Designing a minibinder for an actinomycete formyltransferase family protein

The target, a formyltransferase family protein from Actinomycetes or possibly one domain of it: MRIVFLGYGEIGATVLGPLAERHEVTMVVTHEPAYAGLREQHVVTLAEKLGLPFRFARRADEPQVLPVLREAAPEVLVSANWRTRLPESVLNIPTRYPVNVHDALLPAYAGFGSVNWSIRNGESRIGR

The starting binder: MDLRERVREILREVAEDDELADILAEIVLNPLKSADDLGEDPDFRFWVDSNGVIHIQIIYRRP

Predicted structure:
């Protein structure tokens, strides 16, 4: 599948790597390494290593970025640890699925290893 | 059944097609491959919002 990837930091790179091995990543968008003082280079470093096309942006709907995302013609858009809001103009670009990946850290105590599934607003299956 | 198999079974049951199930599995199973750094299996939360956006939350703790 053709994938457009938006992401940042270590979590972003952790998601990008496996996707790029099995799918065609047509564009990577990431924040500048110094974004908001975070100084993270994980995504850009991986994109360079894998020879993937990439752009820097603060917002994915910037005039110099949005046309590039559309031209990339993604079937799937994957956002992983992306630090700014994704408006409908971006979320509507993929022809099949917009996917957003969140990370969370929990306190070090018991209760892990579960899977929770919920459907909101009347959806009965993913992808409808 | 281990966590990886549970995740795959849920994705096969809820995803509209196998291509979506494969993409979602690739996104979530990579953290499981790194489990040595975490010490315990992560939790996962999945939902679809009102705009049709598929959300995946990976919940893990650091040592």
């Amino acid at each position: 599948m053709r994938i457009v990837f938006l992401g940042y930091g270590e979590i972003g790179a952790t998601v990008l790597g496996p996707l790029a091995e099995r799918h065609e990543v047509t564009m990577v968008v990431t924040h500048e390494p110094a974004y908001a003082g975070l100084r993270e280079q994980h995504v850009v470093t991986l994109a360079e290593k894998l020879g993937l096309p990439f752009r820097f942006a603060r917002r994915a709907d910037e005039p110099q970025v949005l046309p590039v995302l559309r031209e990339a013609a993604p079937e799937v858009l994957v956002s992983a640890n992306w630090r700014t809001r994704l408006p409908e103009s971006v979320l509507n670009i993929p022809t099949r699925y917009p996917v957003n990946v969140h990370d969370a850290l929990l306190p070090a105590y018991a209760g892990f290893g579960s899977v929770n599934w919920s459907i909101r607003n009347g959806e009965s299956r993913i992808g409808r | 059944m281990d966590l990886r198999e549970r995740v795959r079974e849920i994705l096969r049951e809820v995803a509209e097609d196998d291509e979506l199930a494969d993409i979602l599995a690739e996104i979530v199973l990579n953290p499981l491959k790194s489990a040595d750094d975490l010490g315990e299996d992560p939790d996962f939360r999945f939902w679809v919002d009102s705009n049709g956006v598929i959300h995946i939350q990976i919940i893990y703790r650091r040592p």

All structures and effects described here come from computation, not experiment.

The first candidate, V14F/I56Y/Y60I, has far lower predicted affinity than the starting design, which stays as the working design. Originally, V14 in binder helix 1 packs on target W117 and I126, while I56 and Y60 in binder strand 2 pair backbones with the target's N100–L106 stretch. The candidate cannot be placed reliably, so new contacts cannot explain the loss.

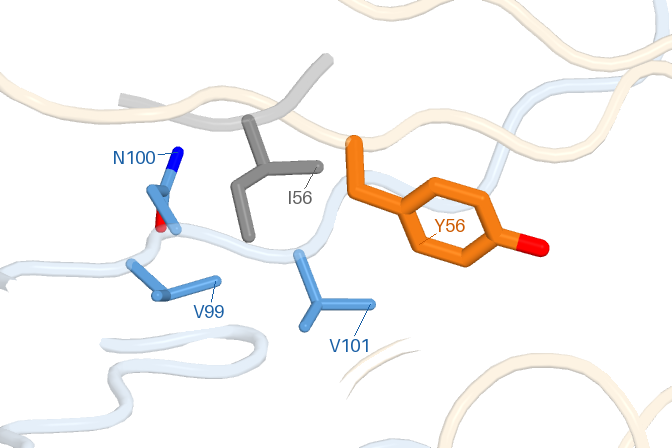
I56Y beside target V99, N100 and V101, with the old side chain gray, the new one orange and target residues blue. Here and below, any dashes link polar atoms that lie close in one sampled model; some don't hold up in repeat predictions, and the text doesn't count them.

Per the model, L3F/R12G/E26D probably leaves affinity about unchanged, and it is not kept. In helix 1, position 3 leaves target G113, and position 12 loses only a glancing touch. In helix 2, the shorter but still acidic D26 preserves the salt bridge to target R22 and the hydrogen bond to target H23.

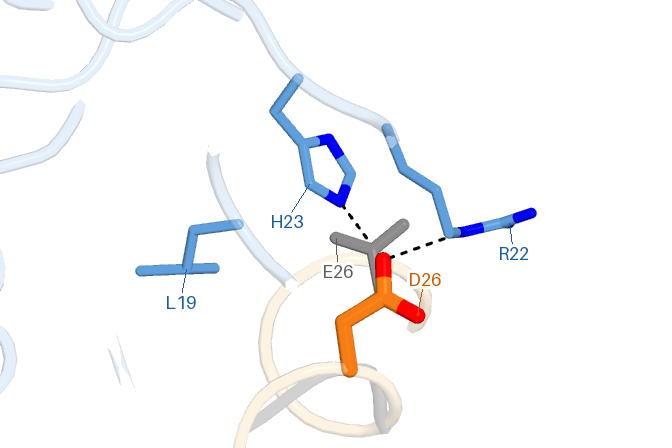
E26D with target L19, R22 and H23.

With E19W/L20Y/D41F, the complex is predicted to form less readily, so the working design stands. Binder E19, in helix 2, had a salt bridge to target R96 that tryptophan cannot make. L20 packed on target Y97 and I126, and loop residue D41 bonded to the target's G113 backbone. No trustworthy binding arrangement emerges, leaving the cause uncertain.

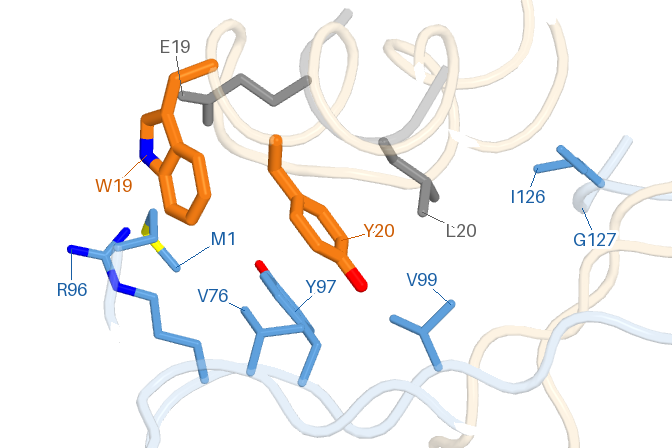
E19W/L20Y with target M1, R96, Y97 and I126.

The binder with I23M/W47Y/I56S is a weaker predicted hit and is dropped. M23 in helix 2 adds a contact with target L19, but Y47 in strand 1 only grazes target H102, where tryptophan packed on H102 and R120. S56 keeps its backbone bonds yet leaves target V99. Lost packing plausibly outweighs the gain.

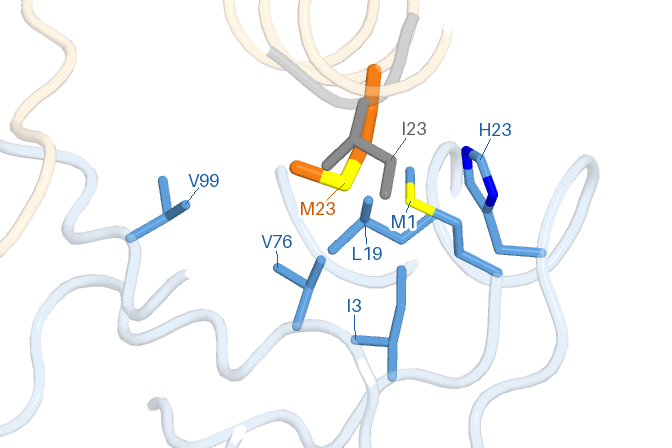
I23M with target M1, L19, H23 and V76.

Next is L3P/I10F/P31L, which is predicted to bind more tightly and becomes the working design. The binder shifts: P3 leaves target G113, and position 10 trades target V115 for I119. In helix 2, L31 packs on target T14 and V15, where proline made no lasting contact. Added hydrophobic packing may help, though no mutation can be credited alone.

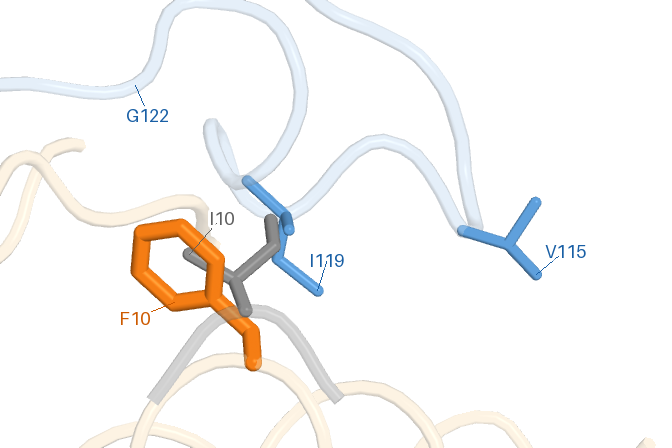
I10F with target V115 and I119.

With D17S/L31R/I54G, the modelled grip is far worse, and the candidate is discarded. Serine in the binder's loop gives up D17's salt bridge to target R96 and hydrogen bond to Y97. In strand 2, G54 keeps the backbone pairing but has no side chain to cover target Y97 and V99. R31 still reaches target T14 and V15, although it brings charge to a site leucine occupied.

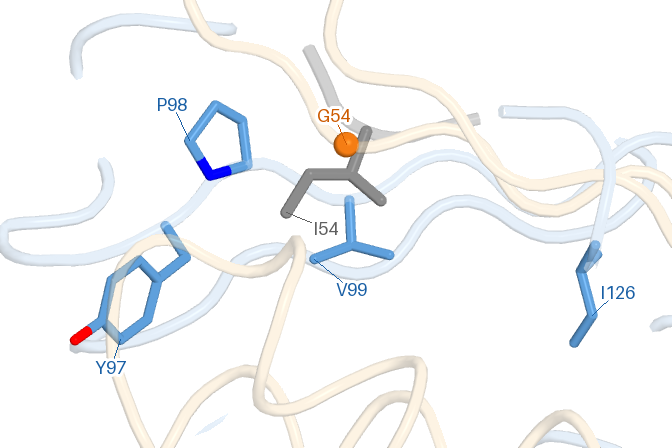
I54G with target Y97, P98 and V99.

Q57D gives predicted affinity similar to the working design's and is not adopted. Glutamine in strand 2 rests on target H102, whereas the shorter aspartate only brushes it. That contact seems to contribute little here.

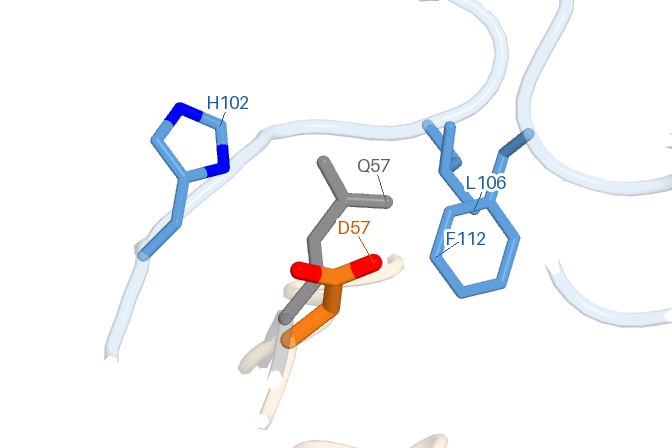
Q57D with target H102, L106 and F112.

L32Q/F44Y/I56S probably lowers affinity, according to the model, and is set aside. Binder position 32 holds no contact either way, and Y44 in strand 1 packs more fully on target W117. S56 loses isoleucine's packing, now against target V101, again suggesting that backbone bonds alone are not enough there.

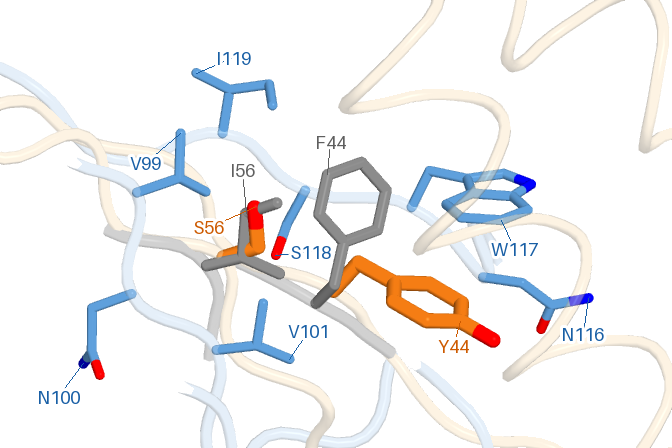
I56S and F44Y with target V99, V101 and W117.

If the binder takes D43N/W47S/Q57D, the complex is expected to form about as readily, and the working design is unchanged. In strand 1, position 43 leaves target W117 and position 47 leaves target E123, while D57 loosens from target H102. Binder F10 and F46 gain packing on target W117, perhaps compensating.

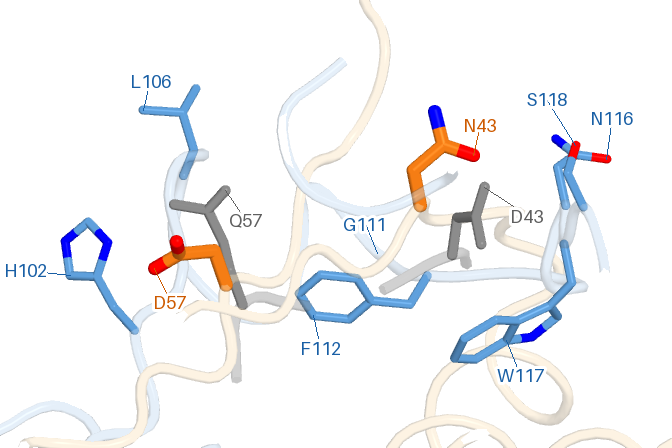
D43N and Q57D with target H102, N116 and W117.

N30I/L31K/I56A makes a weaker predicted hit and is not kept. In helix 2, I30 extends from target P18 onto T14 and V15, and K31 exchanges packing for a salt bridge with target D103. However, A56 leaves target V101, and binder L24 and I27 lose hydrophobic contacts. The new charge pair apparently cannot offset the losses.

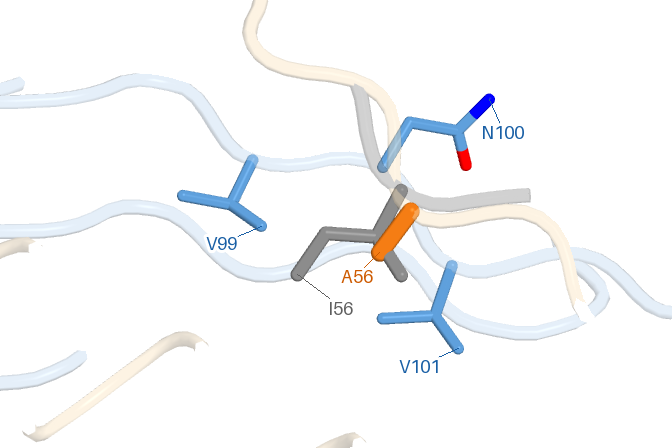
I56A with target V99, N100 and V101.

The candidate D17S/N30L/R45H is a looser binder in the model and is dropped. S17 again forfeits the bonds to target R96 and Y97. In strand 1, H45 packs on target S118 in place of arginine's salt bridge to E123. L30 stays on target P18, but binder L31 slips off target T14 and V15. Any of these losses could matter.

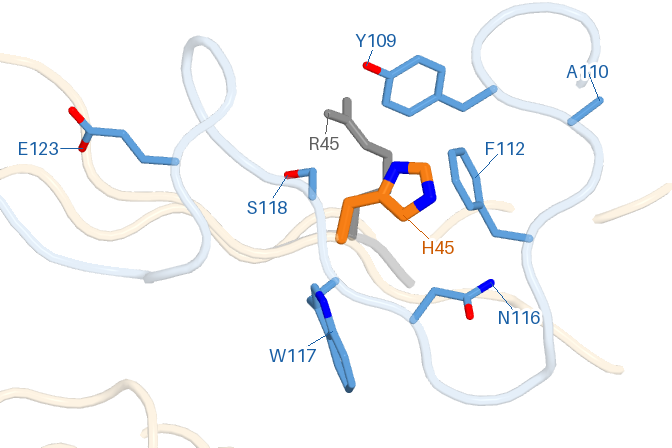
R45H with target W117, S118 and E123.

With F10W/A15F/N30L, the binder is predicted to grip worse, so the working design remains. The bulkier W10 moves from target I119 to W117, loop residue F15 finds no stable partner, and L30 stays on target P18. Binder I27 and L31 lose some packing, so larger hydrophobic side chains do not automatically fit better.

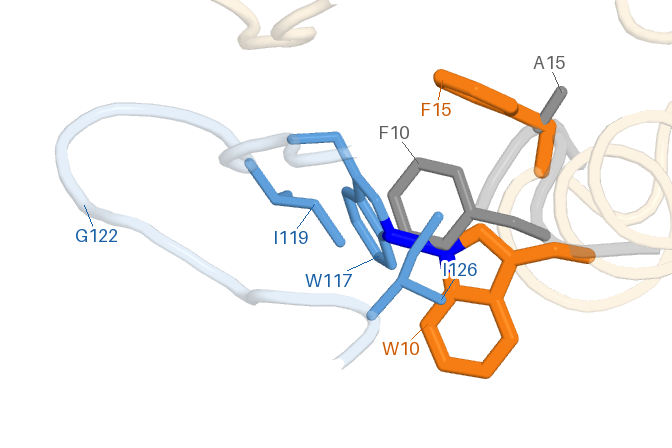
F10W/A15F with target W117, I119 and I126.

L32V shows similar computed affinity and is not carried forward. Neither leucine nor valine at this helix 2 position stays in touch with the target, which probably explains the tolerance.

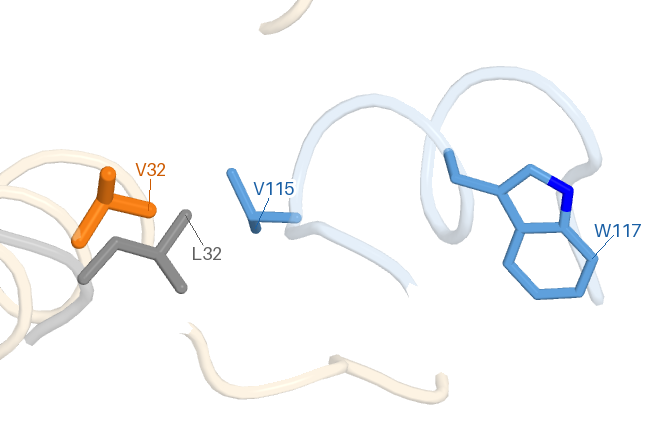
L32V near target V115 and W117.

Per the model, L32K probably does not alter affinity, and it too is left out. Lysine likewise makes no persistent contact, so even a charge seems acceptable here.

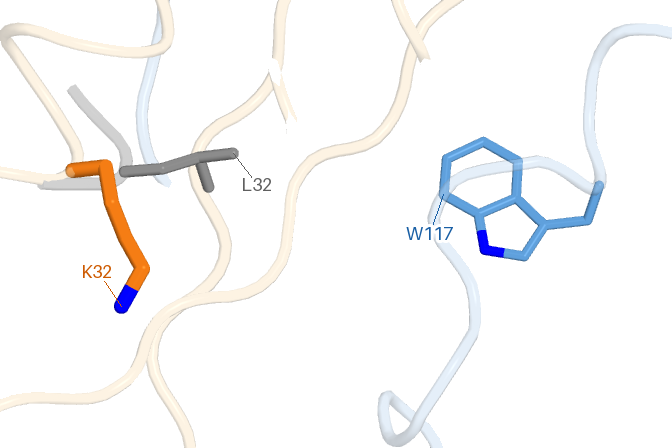
L32K near target W117.

With E26G, the complex is predicted to form more readily, and this becomes the working design. Glycine surrenders the salt bridge to target R22 and only skims P18. As the binder shifts, its D22 takes over that bridge and bonds to target H23, and its V14 packs on target I126. Removing the side chain may allow better seating.

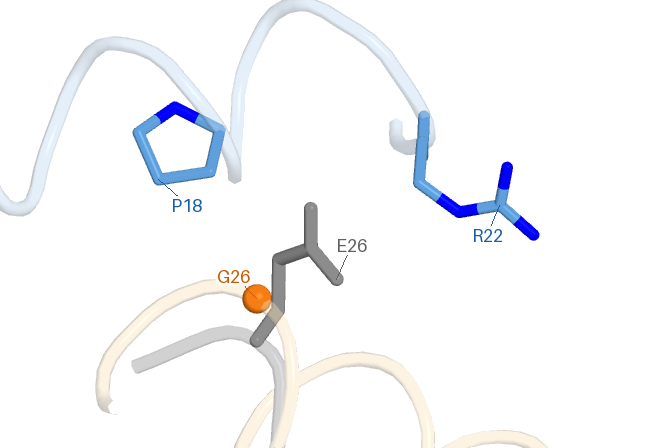
E26G with target P18 and R22.

The binder with A15T/L20M/Q57D is a far weaker predicted hit and is discarded. T15 only grazes target Y97, and M20 keeps Y97 but swaps target I126 for V76. D57 loses the hydrogen bond that glutamine now makes to target H102, so its earlier tolerance may not apply. Binder D17 and I54 also lose contacts with target Y97 and V99, respectively.

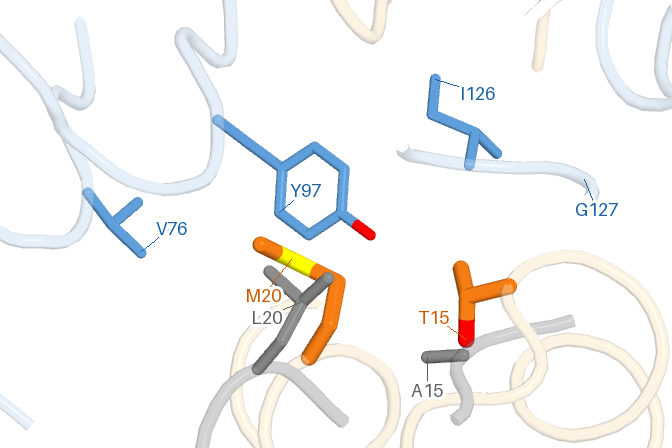
L20M/A15T with target V76, Y97 and I126.

I59T is predicted to bind about as tightly as the working design and is not adopted. Isoleucine in strand 2 packs on target L106, while the smaller, polar threonine only brushes A104 and L106. This packing appears dispensable.

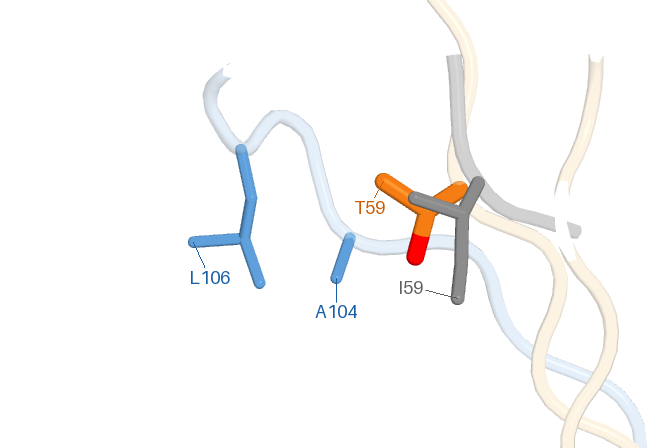
I59T with target A104 and L106.

With I23M/I58V/Y60F, the modelled grip improves, giving a new working design. Flexible M23 keeps target M1, H23 and V76 and adds L19. V58 and F60 preserve the strand pairing and packing on target D103, although binder D22 loses its bonds to target R22 and H23. I23M earlier appeared in a weaker combination, so its own contribution remains unresolved.

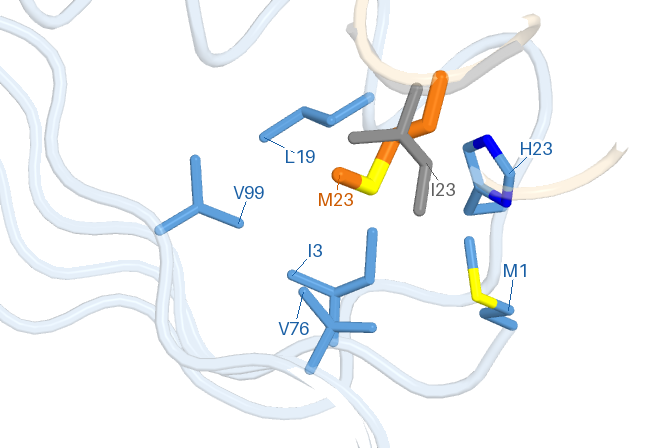
I23M with target M1, L19, H23 and V76.

L31N has far lower predicted affinity and is rejected. Leucine packs on target T14, whereas polar asparagine holds no contact, and binder N30 also leaves T14. This lone mutation suggests that position 31 needs a hydrophobic side chain, consistent with the weaker arginine and lysine candidates.

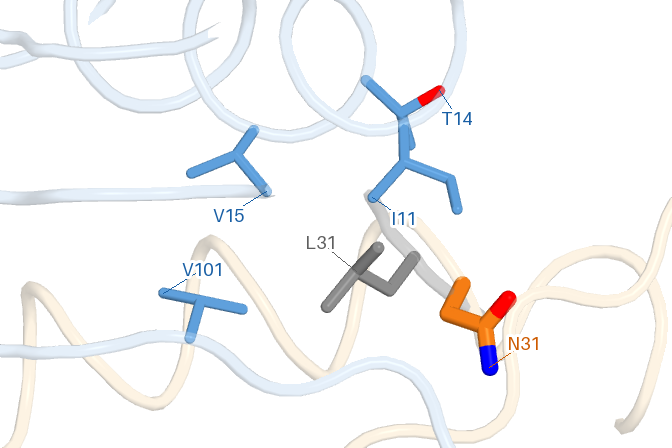
L31N with target I11, T14 and V15.

The best design overall carries L3P/I10F/I23M/E26G/P31L/I58V/Y60F. It has a confidently modelled interface and is predicted to bind far better than the start: MDPRERVREFLREVAEDDELADMLAGIVLNLLKSADDLGEDPDFRFWVDSNGVIHIQVIFRRP

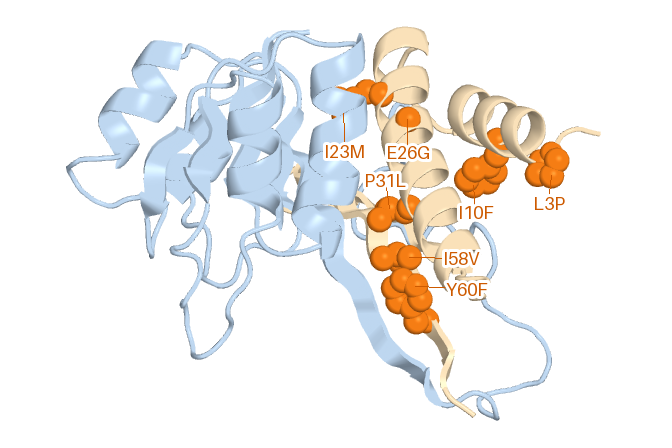
The final complex, with the target pale blue, the binder pale orange and side chains changed from the start as orange spheres.

For this target, the predictions favor a binder strand, positions 54–62, that pairs backbones with target P98–L106 and adds hydrophobic packing. Keep isoleucine at 54, against target Y97 and V99, and at 56, against V101. Every replacement there accompanied a loss, though always alongside other mutations.

They also favor nonpolar side chains on the binder's helices: phenylalanine at 10 against target W117 and I119, leucine at 20 against Y97, methionine at 23 and isoleucine at 27 around L19, and, with the clearest evidence, leucine at 31 against T14. Acidic binder residues 17 and 19 complement target R96, and glycine is preferred to glutamate at 26. Binder positions 32 and 59 tolerate the changes tried. Avoid polar or charged residues at 31, shrinking 54 or 56, removing the charge at 17, and trading snug packing for extra bulk or a new salt bridge.